The target is a DUF3224 domain-containing protein from Chloroflexota. Its binding site is built mostly from beta strands and combines an exposed strand edge with a neighboring surface rich in aliphatic and aromatic side chains.

Target sequence: MSTTAKAIFSILEWDEKSFHEQAGEGKMTRAHVRYRYEGDLAGESTVEYLMAYPEVGDASYVGLQRFVGTLAGKTGSFVLQHIGTANQVDVFDQIEVVAGSATGELAGLRGHGKLAISGHAEGYPFAIEYEFV

Starting minibinder, 87 residues: REVPVPISMLSPGELLLLFIYIHEALGALASRGRSERTEEGIRITMEIVFDPELQGRTKEDYERMARRIAEYYEAEGVRFEFRVEER

Predicted complex (target, then binder):
Amino acid sequence: MSTTAKAIFSILEWDEKSFHEQAGEGKMTRAHVRYRYEGDLAGESTVEYLMAYPEVGDASYVGLQRFVGTLAGKTGSFVLQHIGTANQVDVFDQIEVVAGSATGELAGLRGHGKLAISGHAEGYPFAIEYEFV
Amino acid sequence: REVPVPISMLSPGELLLLFIYIHEALGALASRGRSERTEEGIRITMEIVFDPELQGRTKEDYERMARRIAEYYEAEGVRFEFRVEER
Repeated sequence: MSTTAKAIFSILEWDEKSFHEQAGEGKMTRAHVRYRYEGDLAGESTVEYLMAYPEVGDASYVGLQRFVGTLAGKTGSFVLQHIGTANQVDVFDQIEVVAGSATGELAGLRGHGKLAISGHAEGYPFAIEYEFV
Repeated sequence: REVPVPISMLSPGELLLLFIYIHEALGALASRGRSERTEEGIRITMEIVFDPELQGRTKEDYERMARRIAEYYEAEGVRFEFRVEER
């Protein structure tokens, strides 16, 4: 049986640099990002994203995020894996807790979630479904 | 007494999308930014780095593009502060 954790975040730092660009091929970048979370997750995290921006079509990205803080009052750290797509009006980010990554009071954490917006009409808090094994 | 939520607040998904879109739209070599939630909405500070030999654009070109982005989001309560730097 899983429980839902919800939070909002702020971007403390977004540092994105291209590592490949060529006419007709679009662009690839690496982004180092720091977040602050408030809510059922409370703390800070860093993410390393790899982004692909084709000339036509949605952007795609993957990322690894290390969160440090509390989840529903339990203290520790863990890693989230991200696979996502985005365009001017949509983002869709599939999220997975990396099994075995959790420390401290969060040992045994498993979970998954998504962050999604479709058009400008929908907004969600950040959410994961989680359990301890 | 409940106070209305400011219409300018961006959800986590909207904030993430905005940062991705700004970097894509500017086509710059690099960007650094942050967001701050305020009582008036969200303030975003962005530093844009470009290389005129590689990018084929001037500082004025990037500043004009940044102003267009800021104007587009102004109605949503998002305040941009842009700085443009040549590499």

The binder's second helix lays Pro12, Leu15, Leu16, Phe19 and Ile20 against a surface that includes target Phe9, Ile11, Trp14, Met51 and Tyr53. Its first strand pairs with the target's backbone from Ile11 to Ser18. From here on, residues belong to the binder unless assigned to the target.

Each candidate is made from, and compared with, the best design so far, called the reference. All structures and outcomes are predictions from a model, and none has been checked by experiment.

## Candidate 1: G13F and L29H

Together, G13F and L29H are predicted to weaken binding greatly. In the reference, Gly13 lies close to target Val91, Leu115, Ile117 and Tyr124, while Leu29 bonds through its backbone to target Ser18. The candidate cannot be placed reliably. A phenyl ring may not fit where glycine sits, although the histidine could also contribute.

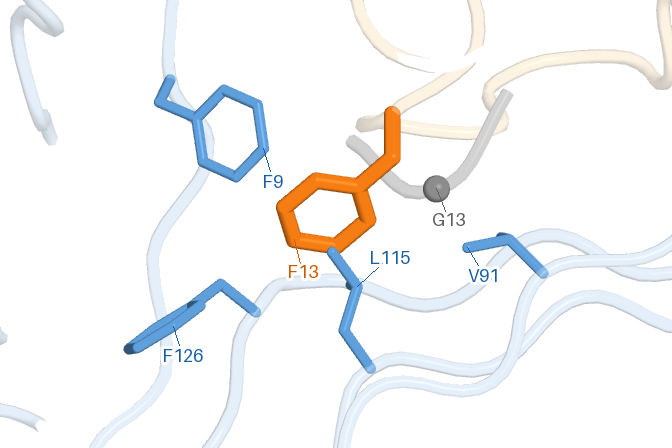
G13F overlaid on the reference pose, with the old side chain gray, the new one orange, and target Phe9, Val91, Leu115 and Phe126 blue. These views use one predicted model apiece and draw its polar contacts as dashes; the text goes by what most predictions agree on, which may be fewer bonds.

## Candidate 2: F19K, I20W, E24R and R37T

The calculation strongly disfavors F19K, I20W, E24R and R37T. Phe19 normally rests on target Ile11 and Trp14, and Ile20 nestles among target Trp14, Met51, Tyr53, Tyr61 and Ala86. No dependable complex emerges. Charge on a nonpolar patch and extra bulk in an occupied space are plausible causes, but the four mutations cannot be separated.

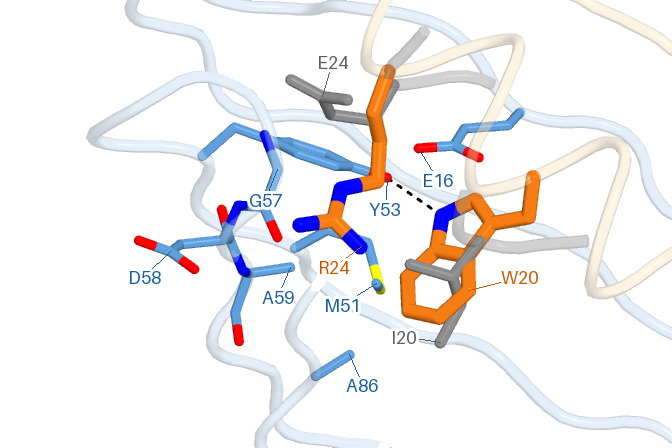
I20W and E24R, with target residues including Glu16, Met51, Tyr53 and Ala86.

## Candidate 3: H23L and R37E

With H23L and R37E, the design ranks far worse. In the reference, His23 touches target Glu16 and Tyr53 and hydrogen-bonds to target Lys27, while Arg37 bonds to the backbone of target Phe9. The new arrangement is uncertain, but leucine has no polar side chain and glutamate cannot replace arginine as a donor, so both links may be lost.

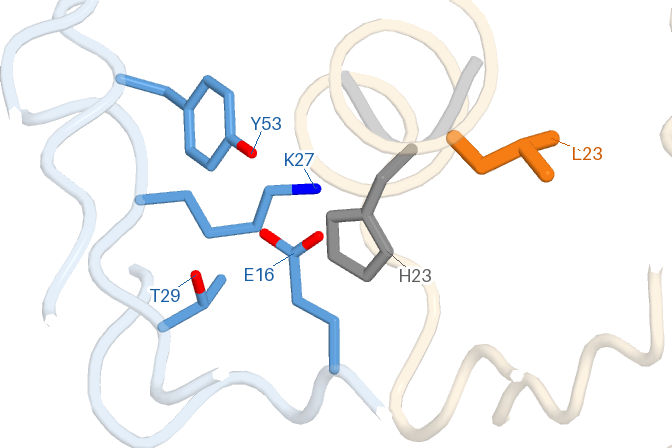
H23L overlaid on the reference pose beside target Glu16, Lys27, Thr29 and Tyr53.

## Candidate 4: E14L and H23Y

Pairing E14L with H23Y is expected to hurt badly. Glu14 lies against target Ile117, a neighbor that should tolerate leucine. Tyrosine may be too large for the partly polar niche of His23, though without a trustworthy structure this remains a guess.

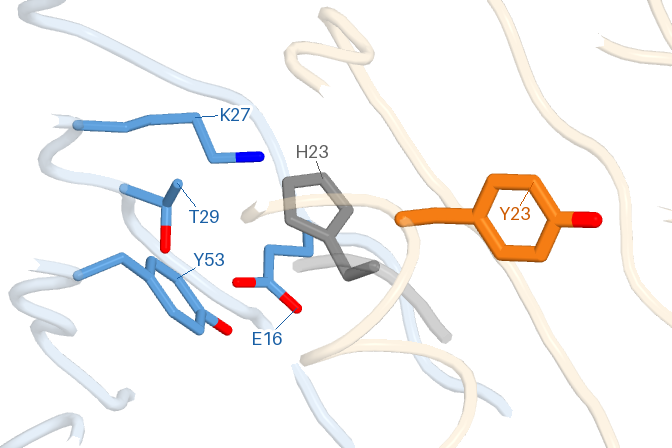
H23Y overlaid on the reference pose among target Glu16, Lys27, Thr29 and Tyr53.

## Candidate 5: E24H and A30Q

E24H and A30Q are predicted to strengthen binding. His24 rests on target Tyr53, as glutamate does. Gln30 keeps alanine's contact with target Lys17 and adds a hydrogen bond to target Asp15. Elsewhere, Pro12 gains target Leu115 and Arg34 eases away from target Leu12. An amide long enough to reach the aspartate is a plausible benefit, although neither mutation is tested alone. Both enter the new reference.

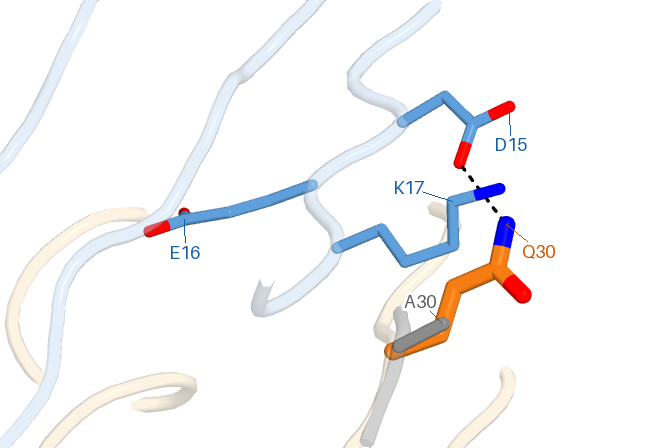
A30Q beside target Asp15, Glu16 and Lys17.

## Candidate 6: E14H and Q30L

E14H with Q30L is predicted to diminish binding sharply. His14 loses the contact with target Ile117 and finds no stable replacement. Leu30 still touches target Lys17, but its hydrocarbon side chain cannot hydrogen-bond to target Asp15. Pro12 also leaves target Leu115, so losses along both helix and strand may add up.

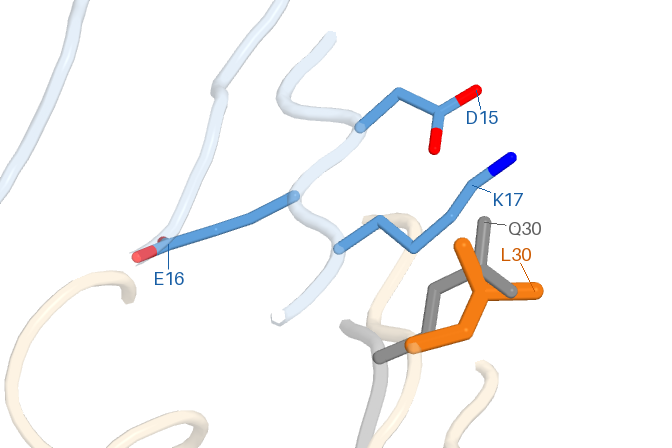
Q30L next to target Asp15, Glu16 and Lys17.

## Candidate 7: E2F, P12A, R34L and R37A

The combination of E2F, P12A, R34L and R37A ranks much worse. Glu2 and Arg34 only graze the target, whereas Pro12 fits against target Ile8, Phe9, Leu115, Pro125 and Phe126. No convincing binding mode is found. The alanines would shrink this nonpolar contact and remove the bond from Arg37 to target Phe9, making them reasonable suspects.

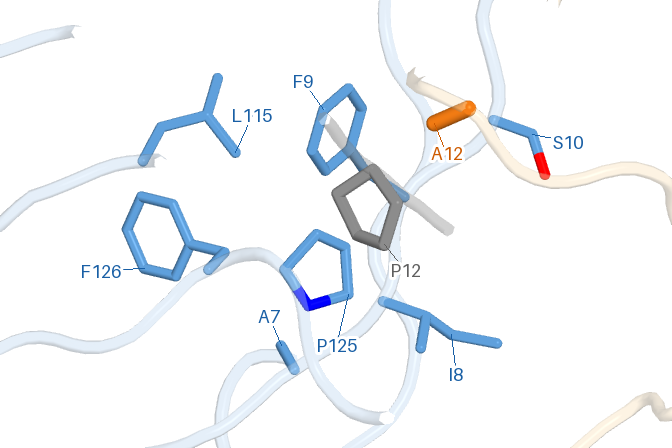
P12A, with target residues including Ile8, Phe9, Leu115, Pro125 and Phe126.

## Candidate 8: E14D and Q30M

E14D and Q30M are heavily disfavored by the calculation. The complex is too uncertain for new contacts to be read. Aspartate is shorter than glutamate and may fall short of target Ile117, while methionine has roughly the length of glutamine but lacks the amide that bonds to target Asp15.

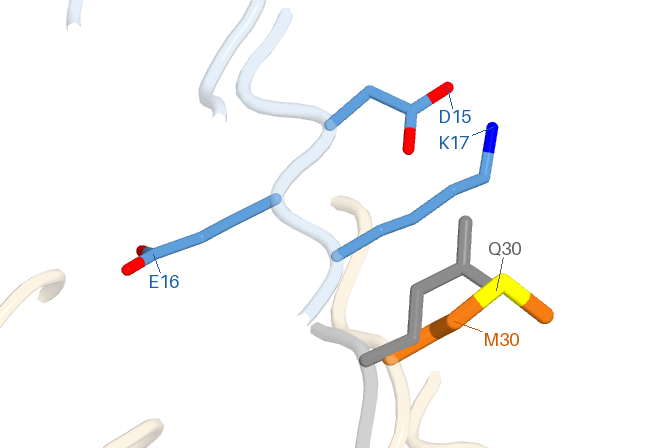
Q30M alongside target Asp15, Glu16 and Lys17.

## Candidate 9: E2L and F19H

Introducing E2L and F19H is predicted to weaken binding severely. Glu2 only brushes target Lys6 and Tyr124, so suspicion falls mainly on position 19. Histidine retains a ring but is smaller and more polar than phenylalanine, probably a poorer match for target Ile11 and Trp14. There is no reliable structure to confirm this.

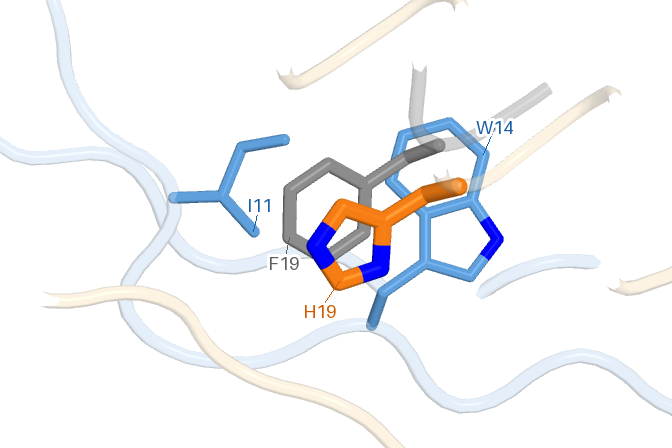
F19H with target Ile11 and Trp14.

## Candidate 10: Q30G and R32Y

The design carrying Q30G and R32Y ranks far worse. Gly30 gives up the bond to target Asp15 and hardly reaches target Lys17. Tyr32 keeps arginine's contact with target Asp15 and adds a hydrogen bond to target Glu13. The binder shifts, forming a salt bridge from Arg87 to target Glu21, while Ser11 leaves target Gly123 and Pro12 leaves target Ile8 and Leu115. The new polar contacts apparently cannot offset these losses, and glycine may also loosen the strand.

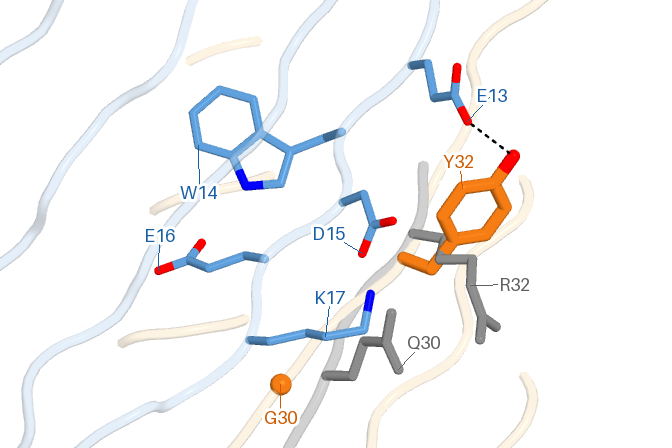
R32Y and Q30G along the target strand from Glu13 to Lys17.

## Candidate 11: H24R and Q30D

H24R and Q30D are expected to hurt considerably. Arg24 stays on target Tyr53. Asp30 still touches target Lys17, but bonds to the backbone of target Ser18 in place of target Asp15, whose like charge may repel it. Although Arg32 gains a salt bridge to that aspartate, the binder moves, and Ser11 and Pro12 lose the same contacts as in candidate 10.

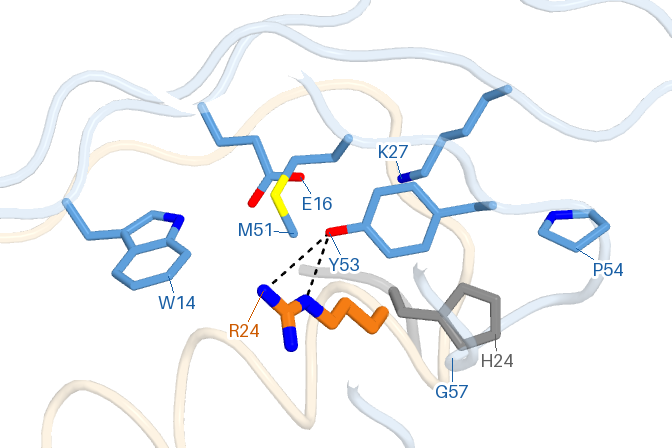
H24R, with target residues including Glu16, Lys27, Tyr53 and Pro54.

## Candidate 12: P12D, F19L, L29W and R34P

P12D, F19L, L29W and R34P are together predicted to diminish binding greatly. The binder has no well-defined placement, and several causes are possible. Aspartate brings charge into the nonpolar surroundings of Pro12, and leucine removes the aromatic ring beside target Trp14. Proline, which lacks a backbone NH, may distort the strand between Gly33 and Ser35, both of which pair with the target.

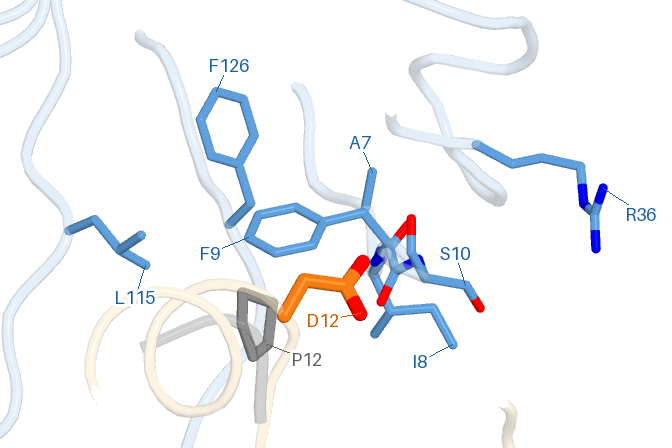
P12D overlaid on the reference pose, with target residues including Ile8, Phe9, Leu115 and Phe126.

## Candidate 13: P4R, I20P, H24R and Q30D

The set P4R, I20P, H24R and Q30D is strongly disfavored by the calculation. It repeats the pair from candidate 11 and also replaces Pro4, which touches target Glu122, and the closely surrounded Ile20. No credible complex results. Proline at position 20 probably disturbs the helix as well as removing nonpolar contact, but its share of the loss is unknown.

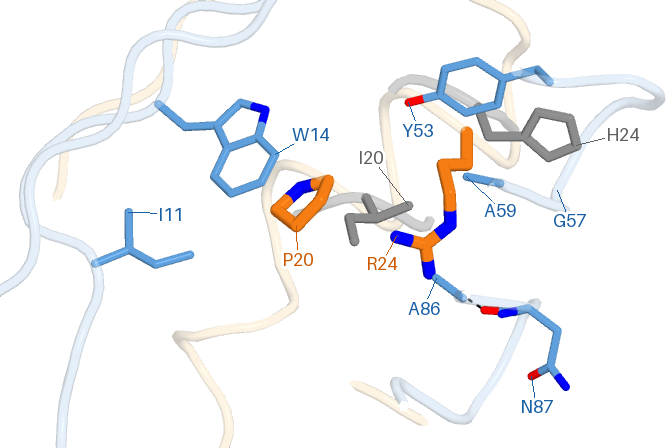
H24R and I20P, with target residues including Trp14, Tyr53, Ala59 and Ala86.

## Candidate 14: E14F, H24E, L29T and E76M

E14F, H24E, L29T and E76M are together predicted to boost binding. Phe14 meets target Ile117 with a nonpolar ring in place of a charged side chain. Thr29 keeps the backbone pairing with target Ser18, makes a further bond to it, and hydrogen-bonds to target Glu21. Position 24 returns to glutamate, still on target Tyr53, and position 76 makes no lasting target contact before or after.

Elsewhere, Leu54 gains target Glu21, Leu17 loses target Asp90, and His23 loses a hydrogen bond to target Lys27. Better-matched chemistry at positions 14 and 29 may explain the gain, but neither is isolated. All four mutations pass into the reference.

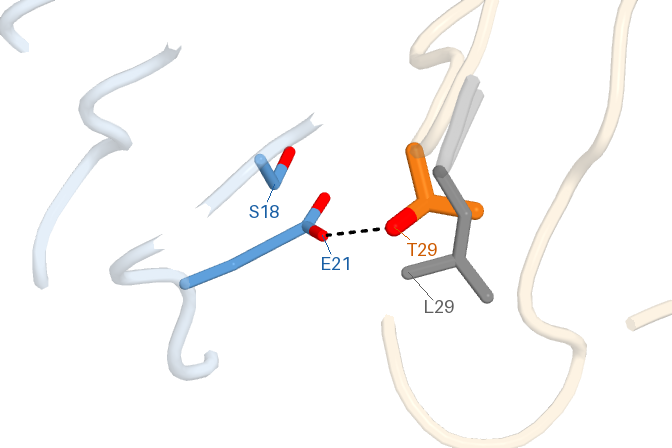
L29T with target Ser18 and Glu21.

## Candidate 15: L16M and F19G

With L16M and F19G, the design ranks much worse. Gly19 has no side chain to cover target Ile11 and Trp14. The binder shifts, and Met16 contacts target Phe9, Ile11, Val91 and Ile117 instead of leucine's partner, target Trp14. Despite new polar links, including a salt bridge from Arg34 to target Glu13, Ile20 loses target Trp14 and Met51. This suggests that the original pair helps seat the helix.

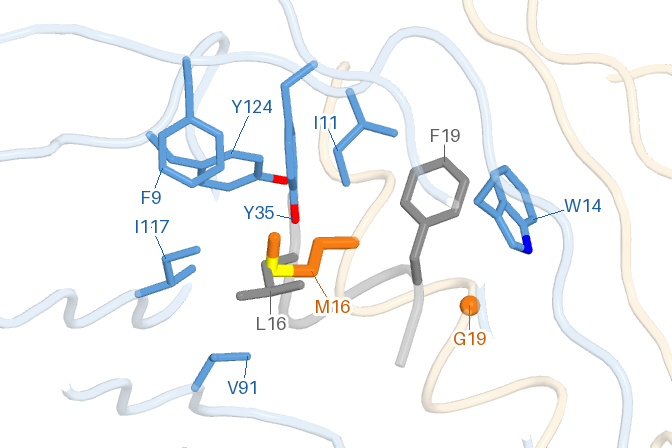
L16M and F19G, with target residues including Phe9, Ile11, Trp14, Val91 and Ile117.

## Candidate 16: Y21F and Q30S

Y21F and Q30S are predicted to weaken binding. Phe21 keeps tyrosine's contact with target Gln88, and Leu17 regains target Asp90. Ser30 touches target Lys17 but makes no bond to target Asp15. Serine is polar yet probably too short, although the missing tyrosine hydroxyl may matter too.

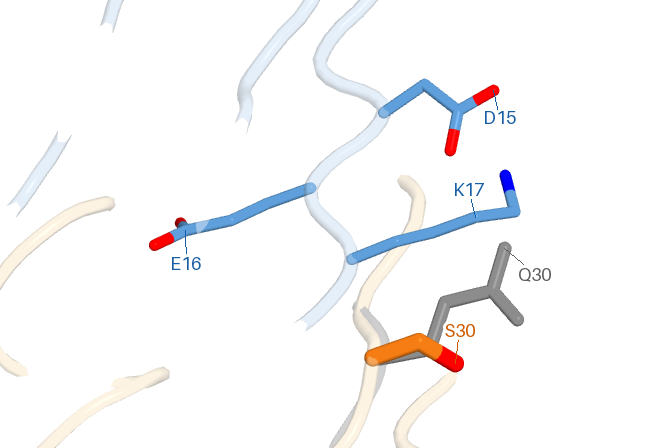
Q30S near target Asp15, Glu16 and Lys17.

## Candidate 17: P6I and R34Y

P6I with R34Y is expected to help. Pro6 skims target His120, whereas Ile6 has no consistent target partner. Tyr34 lies on target Leu12, as arginine does in the reference, and Leu17 recovers target Asp90. These contacts do not clearly explain the gain, though tyrosine generally suits both a beta strand and a leucine neighbor. Both mutations are kept.

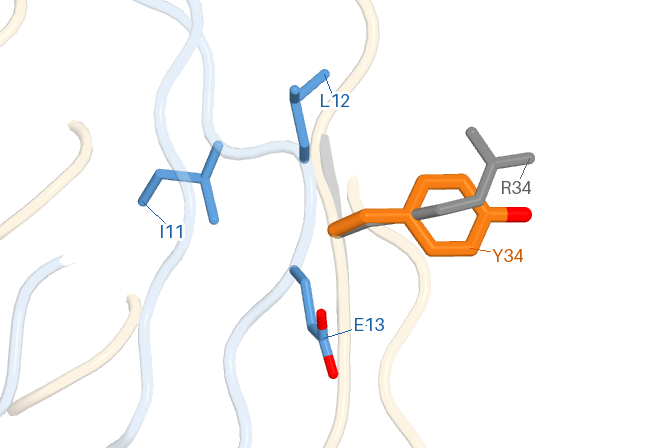
R34Y beside target Ile11, Leu12 and Glu13.

## What the target wants from a binder

Candidate 17 is the best design overall and ranks far better than the start, with a confidently predicted interface. It carries P6I, E14F, L29T, A30Q, R34Y and E76M.

Final sequence: REVPVIISMLSPGFLLLLFIYIHEALGATQSRGYSERTEEGIRITMEIVFDPELQGRTKEDYERMARRIAEYYEAMGVRFEFRVEER

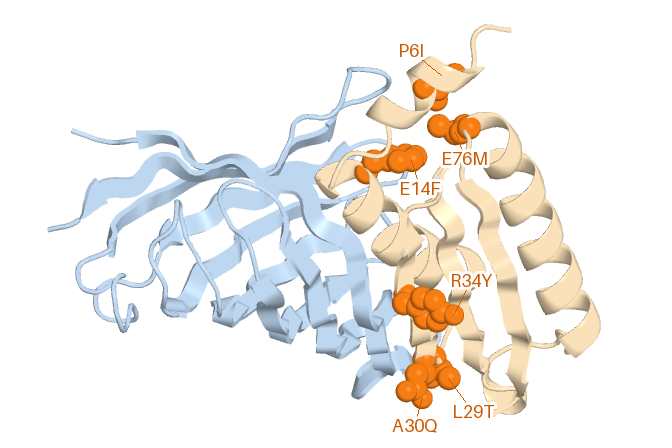
The whole final complex, with the target pale blue, the binder pale orange, and side chains that differ from the start as orange spheres.

The predictions favor a largely nonpolar helix face beside a paired strand. On the helix, they favor compact Pro12 against target Ile8 and Phe9, aromatic Phe19 over target Ile11 and Trp14, and branched Ile20 among target Trp14, Met51 and Tyr53, supported by leucines 15 to 17. Phenylalanine is accommodated at position 14 beside target Ile117, and histidine suits the polar border at position 23. Position 24 accepts glutamate or histidine against target Tyr53.

On the strand, positions 29, 31, 33 and 35 supply the backbone pairing. The favored designs add a threonine hydroxyl at 29 for target Glu21, a long glutamine amide at 30 for target Asp15, and a tyrosine ring at 34 over target Leu12.

Because every candidate combines mutations, preferences at single positions remain inferences. With that limit, the predictions argue against bulk at Gly13, smaller or charged replacements for Pro12 and Phe19, tryptophan at position 20, and new prolines within the contacting helix or strand. They also disfavor every tested candidate that replaces His23, Gln30 or Arg37, and those that gain polar contacts at the cost of the helix's nonpolar fit.